Interviewer: The target is a helix-turn-helix protein from Clostridia, possibly one domain of a larger chain. Its site mixes arginines, lysines and small polar groups with a tyrosine and a methionine. How does a nanobody satisfy both the charges and the greasy surfaces?

Designer: It has to bring hydrophobic surfaces together without burying polar groups that lack partners. Every structure and outcome here is a model's prediction, with no laboratory measurement behind it.

Interviewer: The target sequence is: MERPRFDIVASGERMREIRRQRNISVKQVMEYMGFESTQAVYKWEAGKCYPQADNLVALAILYNVSPMELLVEEDRVSSSSCLWGNLFAA

The starting nanobody is: DVQLVESGGGLVQPGGSLRLSCAASGDLSGILEMGWYRQAPGKQRELVATIQDEGDTIYADSVKGRFTISRDNAKNTVYLQMNSLRPEDTAVYYCNALKLLRSGDLVDYWGQGTLVTVSS

Backbone model:
């Protein structure tokens, strides 16, 4: 069984996309988490770090998704298919 | 790459008002929030207020109801209206911008600061 690899930048972009689709502001996430600033939320969405496990679960609850929906797997393509690796953003 | 210029500081009596301005110039793409911090003598720099690109505002508890942050996107300027000033508000006030660079780095930009003195 092969361990999945995740794309931290794409995962951050996914977190931001889902948050915005729910009309939840960064301030609202900060307040929900009990943080004193918005920095952690911005760092997650910029792909600088992952939320720790408890924060990831809390975020999933806030956004009403499973935690797996907040993460994006690296696209494993053959070496000849970089162009195709691809198109799910379109 | 981002330049921030504060103005509006000065000497004011307790109960008075001041309006601080922060004009931003340079490459303003990617700015996520702007705001005001202050540093009193012998104290650490602390948050006063921020305004996010989505429009939400955050205020320190010590200034809620007295200070108002706003922005004028046409002038690339952020304002801090400070009412009911107290001696405890005496500090150097710094404008801040948080920017997401195209490289993916998060970078803070700071102005030079403007002194606010509240005394009788």

Numbering runs sequentially along each chain, not by an antibody scheme. Each trial modifies the incumbent, the best design so far. What does the first one change?

Designer: T to K at position 57, in the binder's CDR2, where threonine makes a backbone hydrogen bond to the target's K27. The variant underperforms in silico, and no reliable binding arrangement emerges. Lysine keeps the same backbone, so the side chain is the likely trouble, perhaps by adding positive charge near a basic patch.

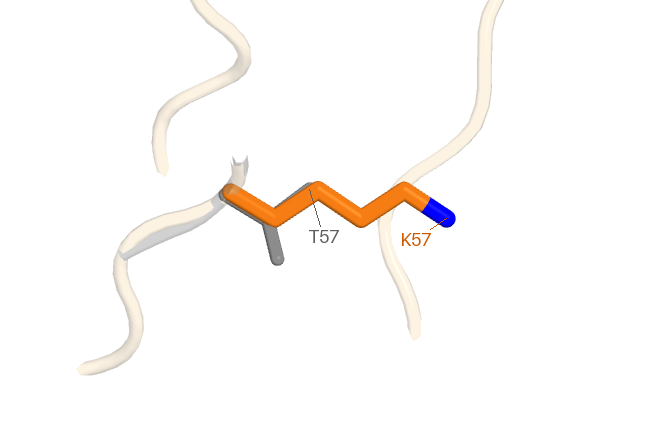
T to K at binder position 57, with the old side chain gray, the new one orange and no target residue, otherwise blue, close enough to draw. Here and below, any dashes link polar atoms that lie close in one sampled model; the discussion ignores those that don't recur across predictions.

Interviewer: What about T to V at position 57, together with L to D at position 98?

Designer: The binder's T57 has that backbone bond, and L98 in CDR3 rests against the target's Y42. Predicted affinity is lower, and the model cannot place the binder with confidence. A carboxylate is a poor substitute for leucine against an aromatic ring, but valine also removes a hydroxyl, so either swap could be responsible.

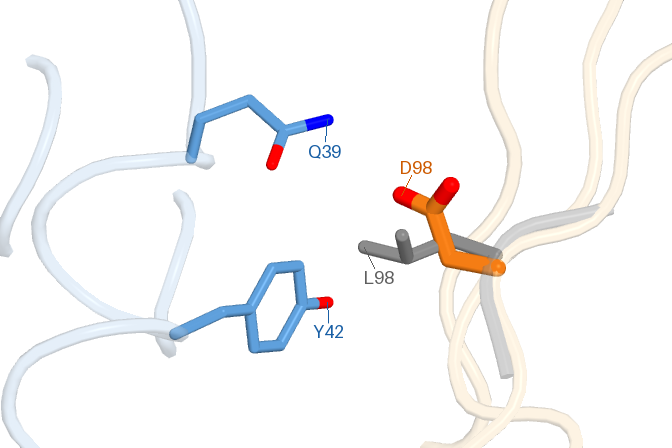
L to D at binder position 98, beside target Q39 and Y42.

Interviewer: Next comes I to F at position 51, with Q to N at position 52.

Designer: Both are in CDR2. I51 has no lasting contact with the target, while Q52 grazes its V26, K27, T38 and Y42. The pair outperforms the start in silico by a wide margin and becomes the incumbent.

F51 still makes no lasting contact, and N52 only brushes V26 and Y42. Elsewhere, the binder's framework L47 now packs against the target's S37, and the binder's E54 gains a hydrogen bond to the backbone of target V26 while losing a salt bridge to R20. The loop may be seating better, though this trial cannot divide the credit.

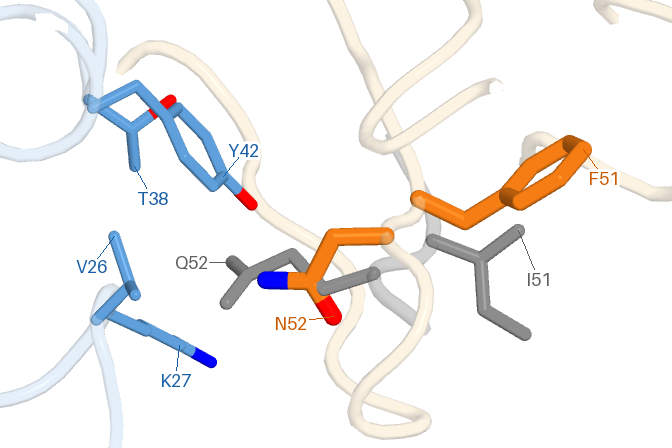
I to F at binder position 51 and Q to N at position 52, with target V26, K27, T38 and Y42.

Interviewer: How about L to E at position 32, plus L to K at position 106?

Designer: The binder's L32, in CDR1, leans on the target's Y42. L106, in CDR3, lies against the target's Y42, K43, A46 and K48. Predicted binding is sharply reduced, with no dependable complex. Both swaps put charge where leucine covers the tyrosine, which probably makes shedding water costly, but their effects cannot be separated.

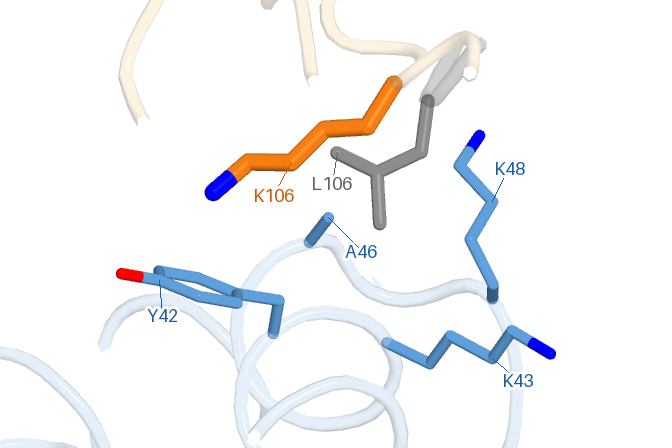
L to K at binder position 106, among target Y42, K43, A46 and K48.

Interviewer: And D to V at position 105?

Designer: This CDR3 aspartate forms a salt bridge with the target's K48. The swap is predicted to be harmful. Valine finds no stable contact, and the neighboring binder residue G104 loses its backbone hydrogen bond to K48. The charge pair seems to help hold this stretch of loop against the lysine.

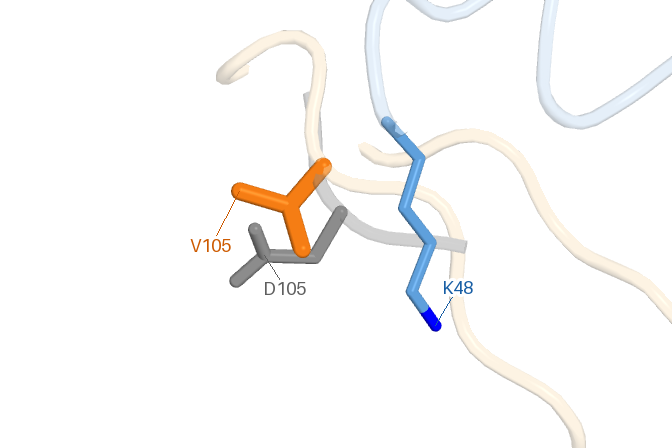
D to V at binder position 105, near target K48.

Interviewer: What happens with N to Q at position 52?

Designer: That restores the original residue while keeping F51. The incumbent's asparagine only skims the target's V26 and Y42. Predicted affinity is much lower, and the binder has no well-defined placement. So asparagine matters, at least alongside F51, perhaps because glutamine's extra methylene crowds a tight space. Whether F51 contributes remains open.

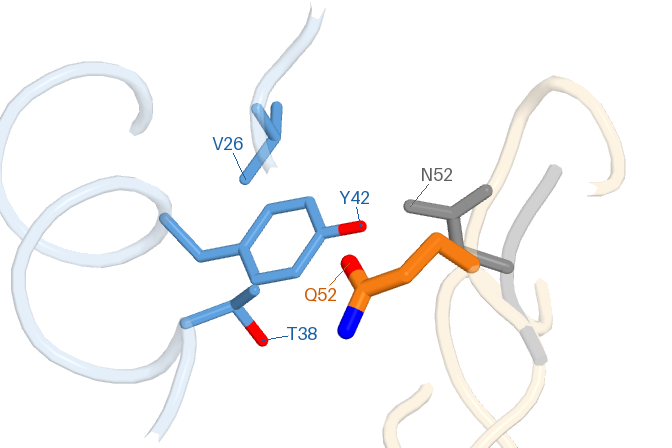
N to Q at binder position 52, with target V26, T38 and Y42.

Interviewer: What does L to I at position 98 do?

Designer: It moves the branch point of a binder side chain that packs against the target's Y42. Predicted binding is improved, and this becomes the incumbent, carrying F51, N52 and I98. Isoleucine keeps the tyrosine contact, while the binder's E33 gains a hydrogen bond to Y42 and packing against target T38. The new shape plausibly lets that neighbor settle closer without sacrificing hydrophobic cover.

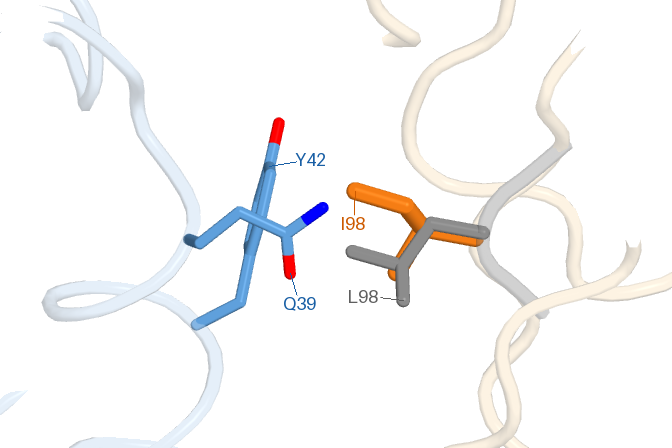
L to I at binder position 98, beside target Q39 and Y42.

Interviewer: Back in CDR2, what about E to H at position 54?

Designer: The glutamate makes a salt bridge with the target's R19, packs against S25 and hydrogen-bonds to the V26 backbone. The variant underperforms badly in silico, and its position on the target is uncertain. Histidine can form hydrogen bonds, but it offers the arginine no negative charge, and its ring may fit poorly.

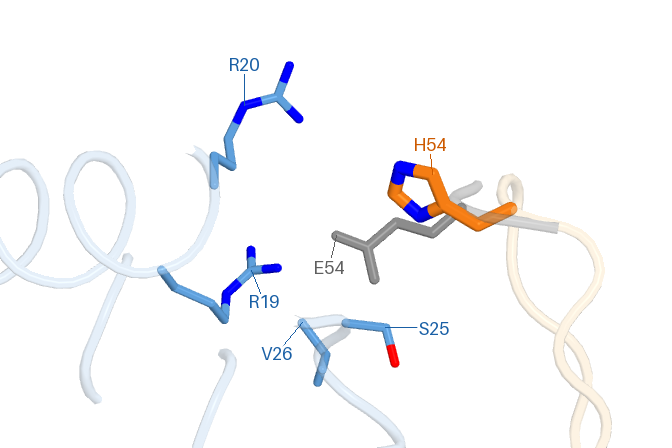
E to H at binder position 54, with target R19, R20, S25 and V26.

Interviewer: Then there is L to D at position 106.

Designer: Here the leucine spanning the target's Y42, K43, A46 and K48 is changed alone. The swap is predicted to be very harmful. The binder shifts, and aspartate hardly reaches K48. Binder D105 loses its salt bridge to K48, and binder D108 its hydrogen bond to target Q39. New contacts, from binder E54 to R20 and binder V107 to K48, do not compensate. Despite the nearby lysines, this spot apparently needs a nonpolar surface, which their hydrocarbon stems can also pack against.

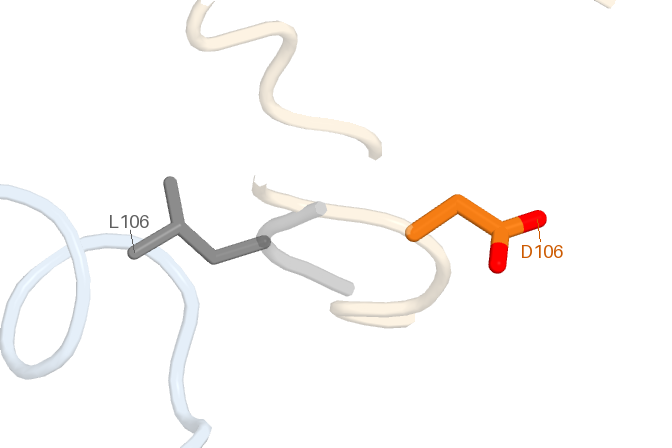
L to D at binder position 106, with no target residue close enough to draw.

Interviewer: How does E to M at position 54 fare?

Designer: It replaces the binder's link to the target's R19, S25 and V26 with a flexible, neutral chain. Predicted affinity is far lower, and no trustworthy arrangement appears. Methionine has the reach but lacks the carboxylate. Taken with histidine, this suggests that the charge and its hydrogen bonding are what count.

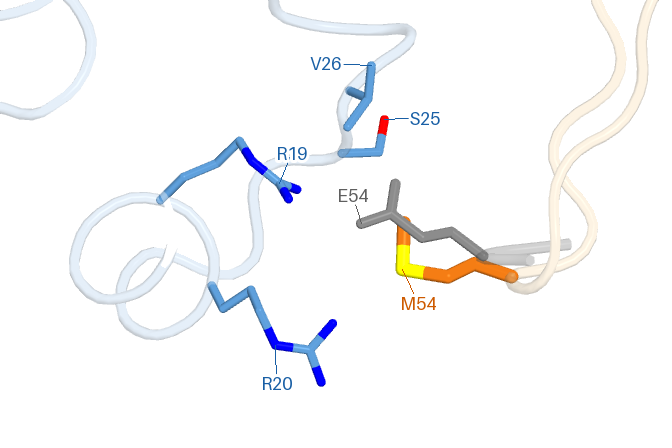
E to M at binder position 54, with target R19, R20, S25 and V26.

Interviewer: Suppose we pair E to D at position 33 with I to L at position 58?

Designer: E33, in CDR1, both packs against and hydrogen-bonds to the target's T38 and Y42. I58, in CDR2, rests on the target's K27 and M30. Together the swaps greatly reduce predicted binding.

L58 keeps the same partners, but D33 retains only Y42. The binder moves, losing the contact of its L47 with S37 and the bond from its E54 to V26. Its N52 now bonds to Y42, and E54 pairs with target R16 and R20. Aspartate may be too short to span T38 and Y42, although the leucine could share the blame.

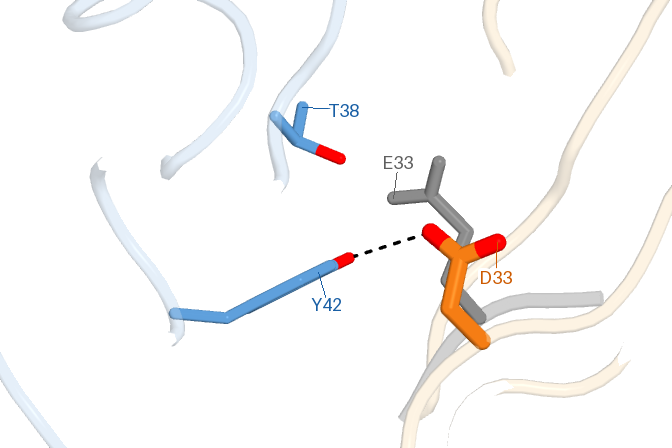
E to D at binder position 33, with target T38 and Y42.

Interviewer: And D to Y at position 56, with D to S at position 105?

Designer: D56, in CDR2, hydrogen-bonds to the target's S25 and packs against K27, while D105 pairs with the target's K48. This variant falls far behind, underperforming in silico with no credible pose. Removing acids from a basic surface is a likely cause, and tyrosine adds bulk too, but neither swap is isolated.

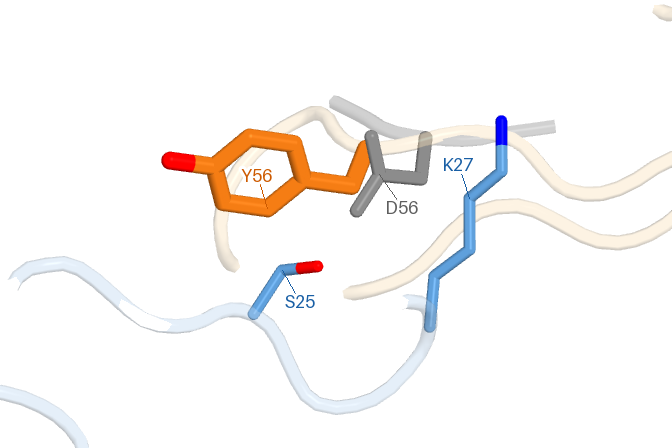
D to Y at binder position 56, beside target S25 and K27.

Interviewer: What about L to F at position 106?

Designer: That keeps a hydrophobic residue where leucine meets the target's Y42, K43, A46 and K48. Predicted binding is greatly reduced, and the model settles on no convincing complex. The rigid ring is probably too large or too flat. Read alongside aspartate, it suggests that this position needs leucine's shape as well as its greasiness.

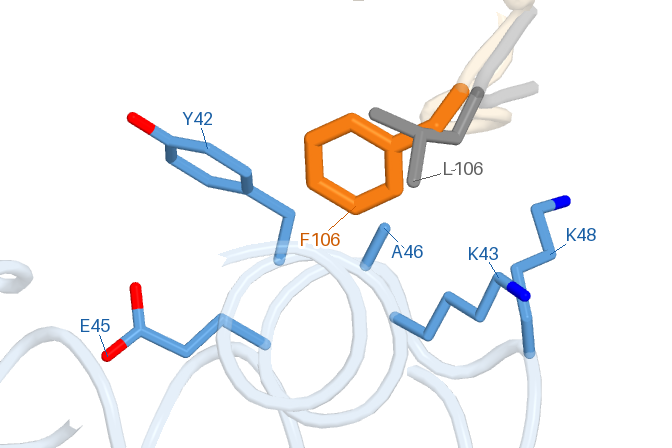
L to F at binder position 106, among target Y42, K43, E45, A46 and K48.

Interviewer: Consider L to F at position 32, with N to H at position 96.

Designer: The binder's L32 sits against the target's Y42, and N96, in CDR3, lightly touches the target's Q39. The combination is predicted to be strongly harmful. H96 still just grazes Q39, while F32 touches Y42 and target W84. The binder shifts, and its L28 and I31 engage F88 and L87 in the target's tail. Meanwhile its E33 loses packing on T38, L47 leaves S37, and E54 loses the V26 bond. The tail contacts may come at the main site's expense, though neither swap can be singled out.

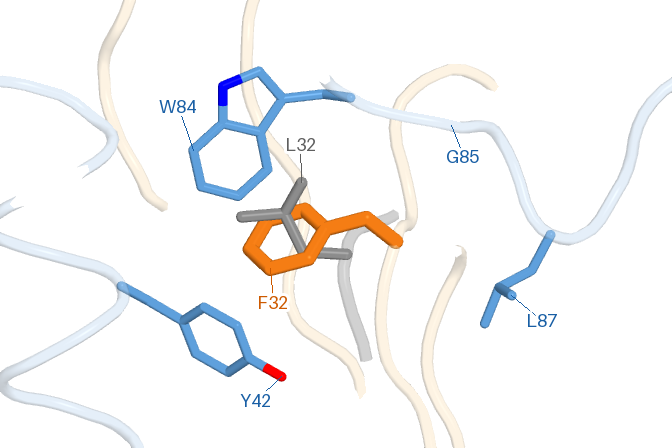
L to F at binder position 32, with target Y42, W84, G85 and L87.

Interviewer: What follows from D to S at position 56?

Designer: This changes only the aspartate that bonds to the target's S25 and lies against K27. Predicted affinity drops a long way. Serine keeps the K27 contact but not the S25 bond, and the binder repositions, with its N52 bonding to Y42 and its E54 to R20. A short, neutral hydroxyl apparently cannot replace the carboxylate's reach and charge.

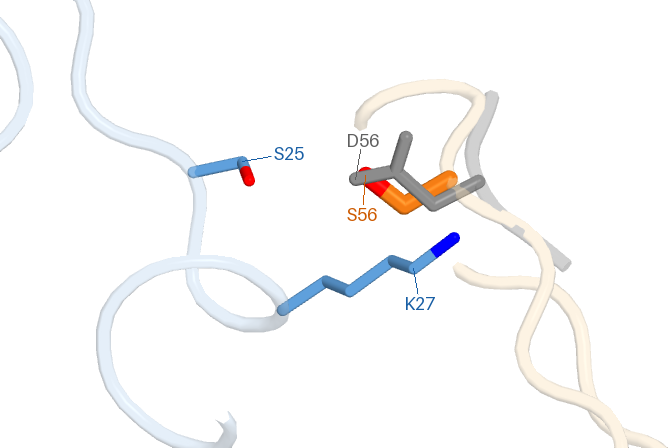
D to S at binder position 56, beside target S25 and K27.

Interviewer: And L to I at position 32?

Designer: It reshapes the CDR1 leucine that packs against the target's Y42. The variant underperforms heavily in silico. Isoleucine touches Y42 and W84, but the binder is displaced. Its Y37 gains contact with target S37, its N52 with Y42 and its E54 with R16. However, E54 loses the V26 bond, D56 the S25 bond, and L106 its packing on K48. Branching nearer the backbone may disturb the fit, even though the same swap helps at position 98.

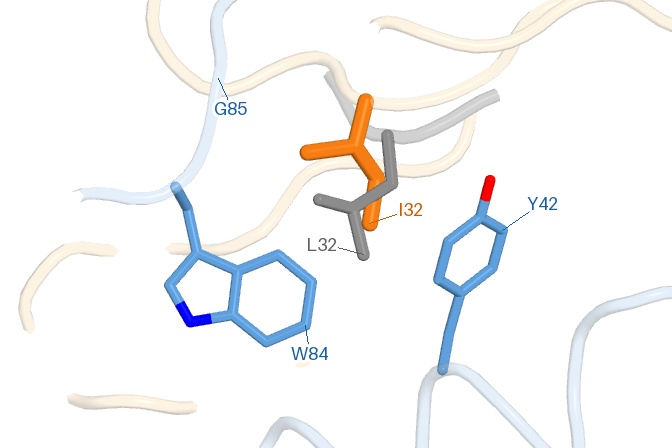
L to I at binder position 32, with target Y42, W84 and G85.

Interviewer: Which design comes out best overall?

Designer: The one carrying F51, N52 and I98. It far outperforms the start in silico, and its interface is predicted with confidence. Its sequence is: DVQLVESGGGLVQPGGSLRLSCAASGDLSGILEMGWYRQAPGKQRELVATFNDEGDTIYADSVKGRFTISRDNAKNTVYLQMNSLRPEDTAVYYCNAIKLLRSGDLVDYWGQGTLVTVSS

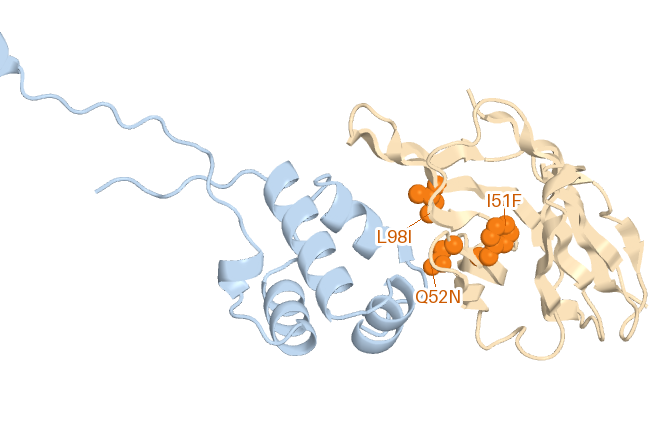
The final complex, with the target pale blue, the binder pale orange and the side chains that differ from the start as orange spheres.

Interviewer: So what does this target want from a binder?

Designer: The predictions favor closely fitted aliphatic side chains around the target's Y42: leucine at binder positions 32 and 106, and isoleucine at 98. Binder E33 ties Y42 to T38, and I58 covers K27 and M30, though those two are only ever changed together.

They also favor acids at binder position 54 for R19 and the V26 backbone, at 56 for S25, and at 105 for K48. Asparagine suits position 52 alongside F51, and threonine is best retained at 57. In support, the binder's L47 meets S37, while its Y37 and D108 hydrogen-bond to Q39.

The things to avoid are neutralizing those acids, putting charge or an aromatic ring at 106, and assuming that similar side chains are interchangeable. New contacts with the target's R16, R20 or tail are no sign of progress in themselves, since here they accompany a displaced binder and lower predicted affinity.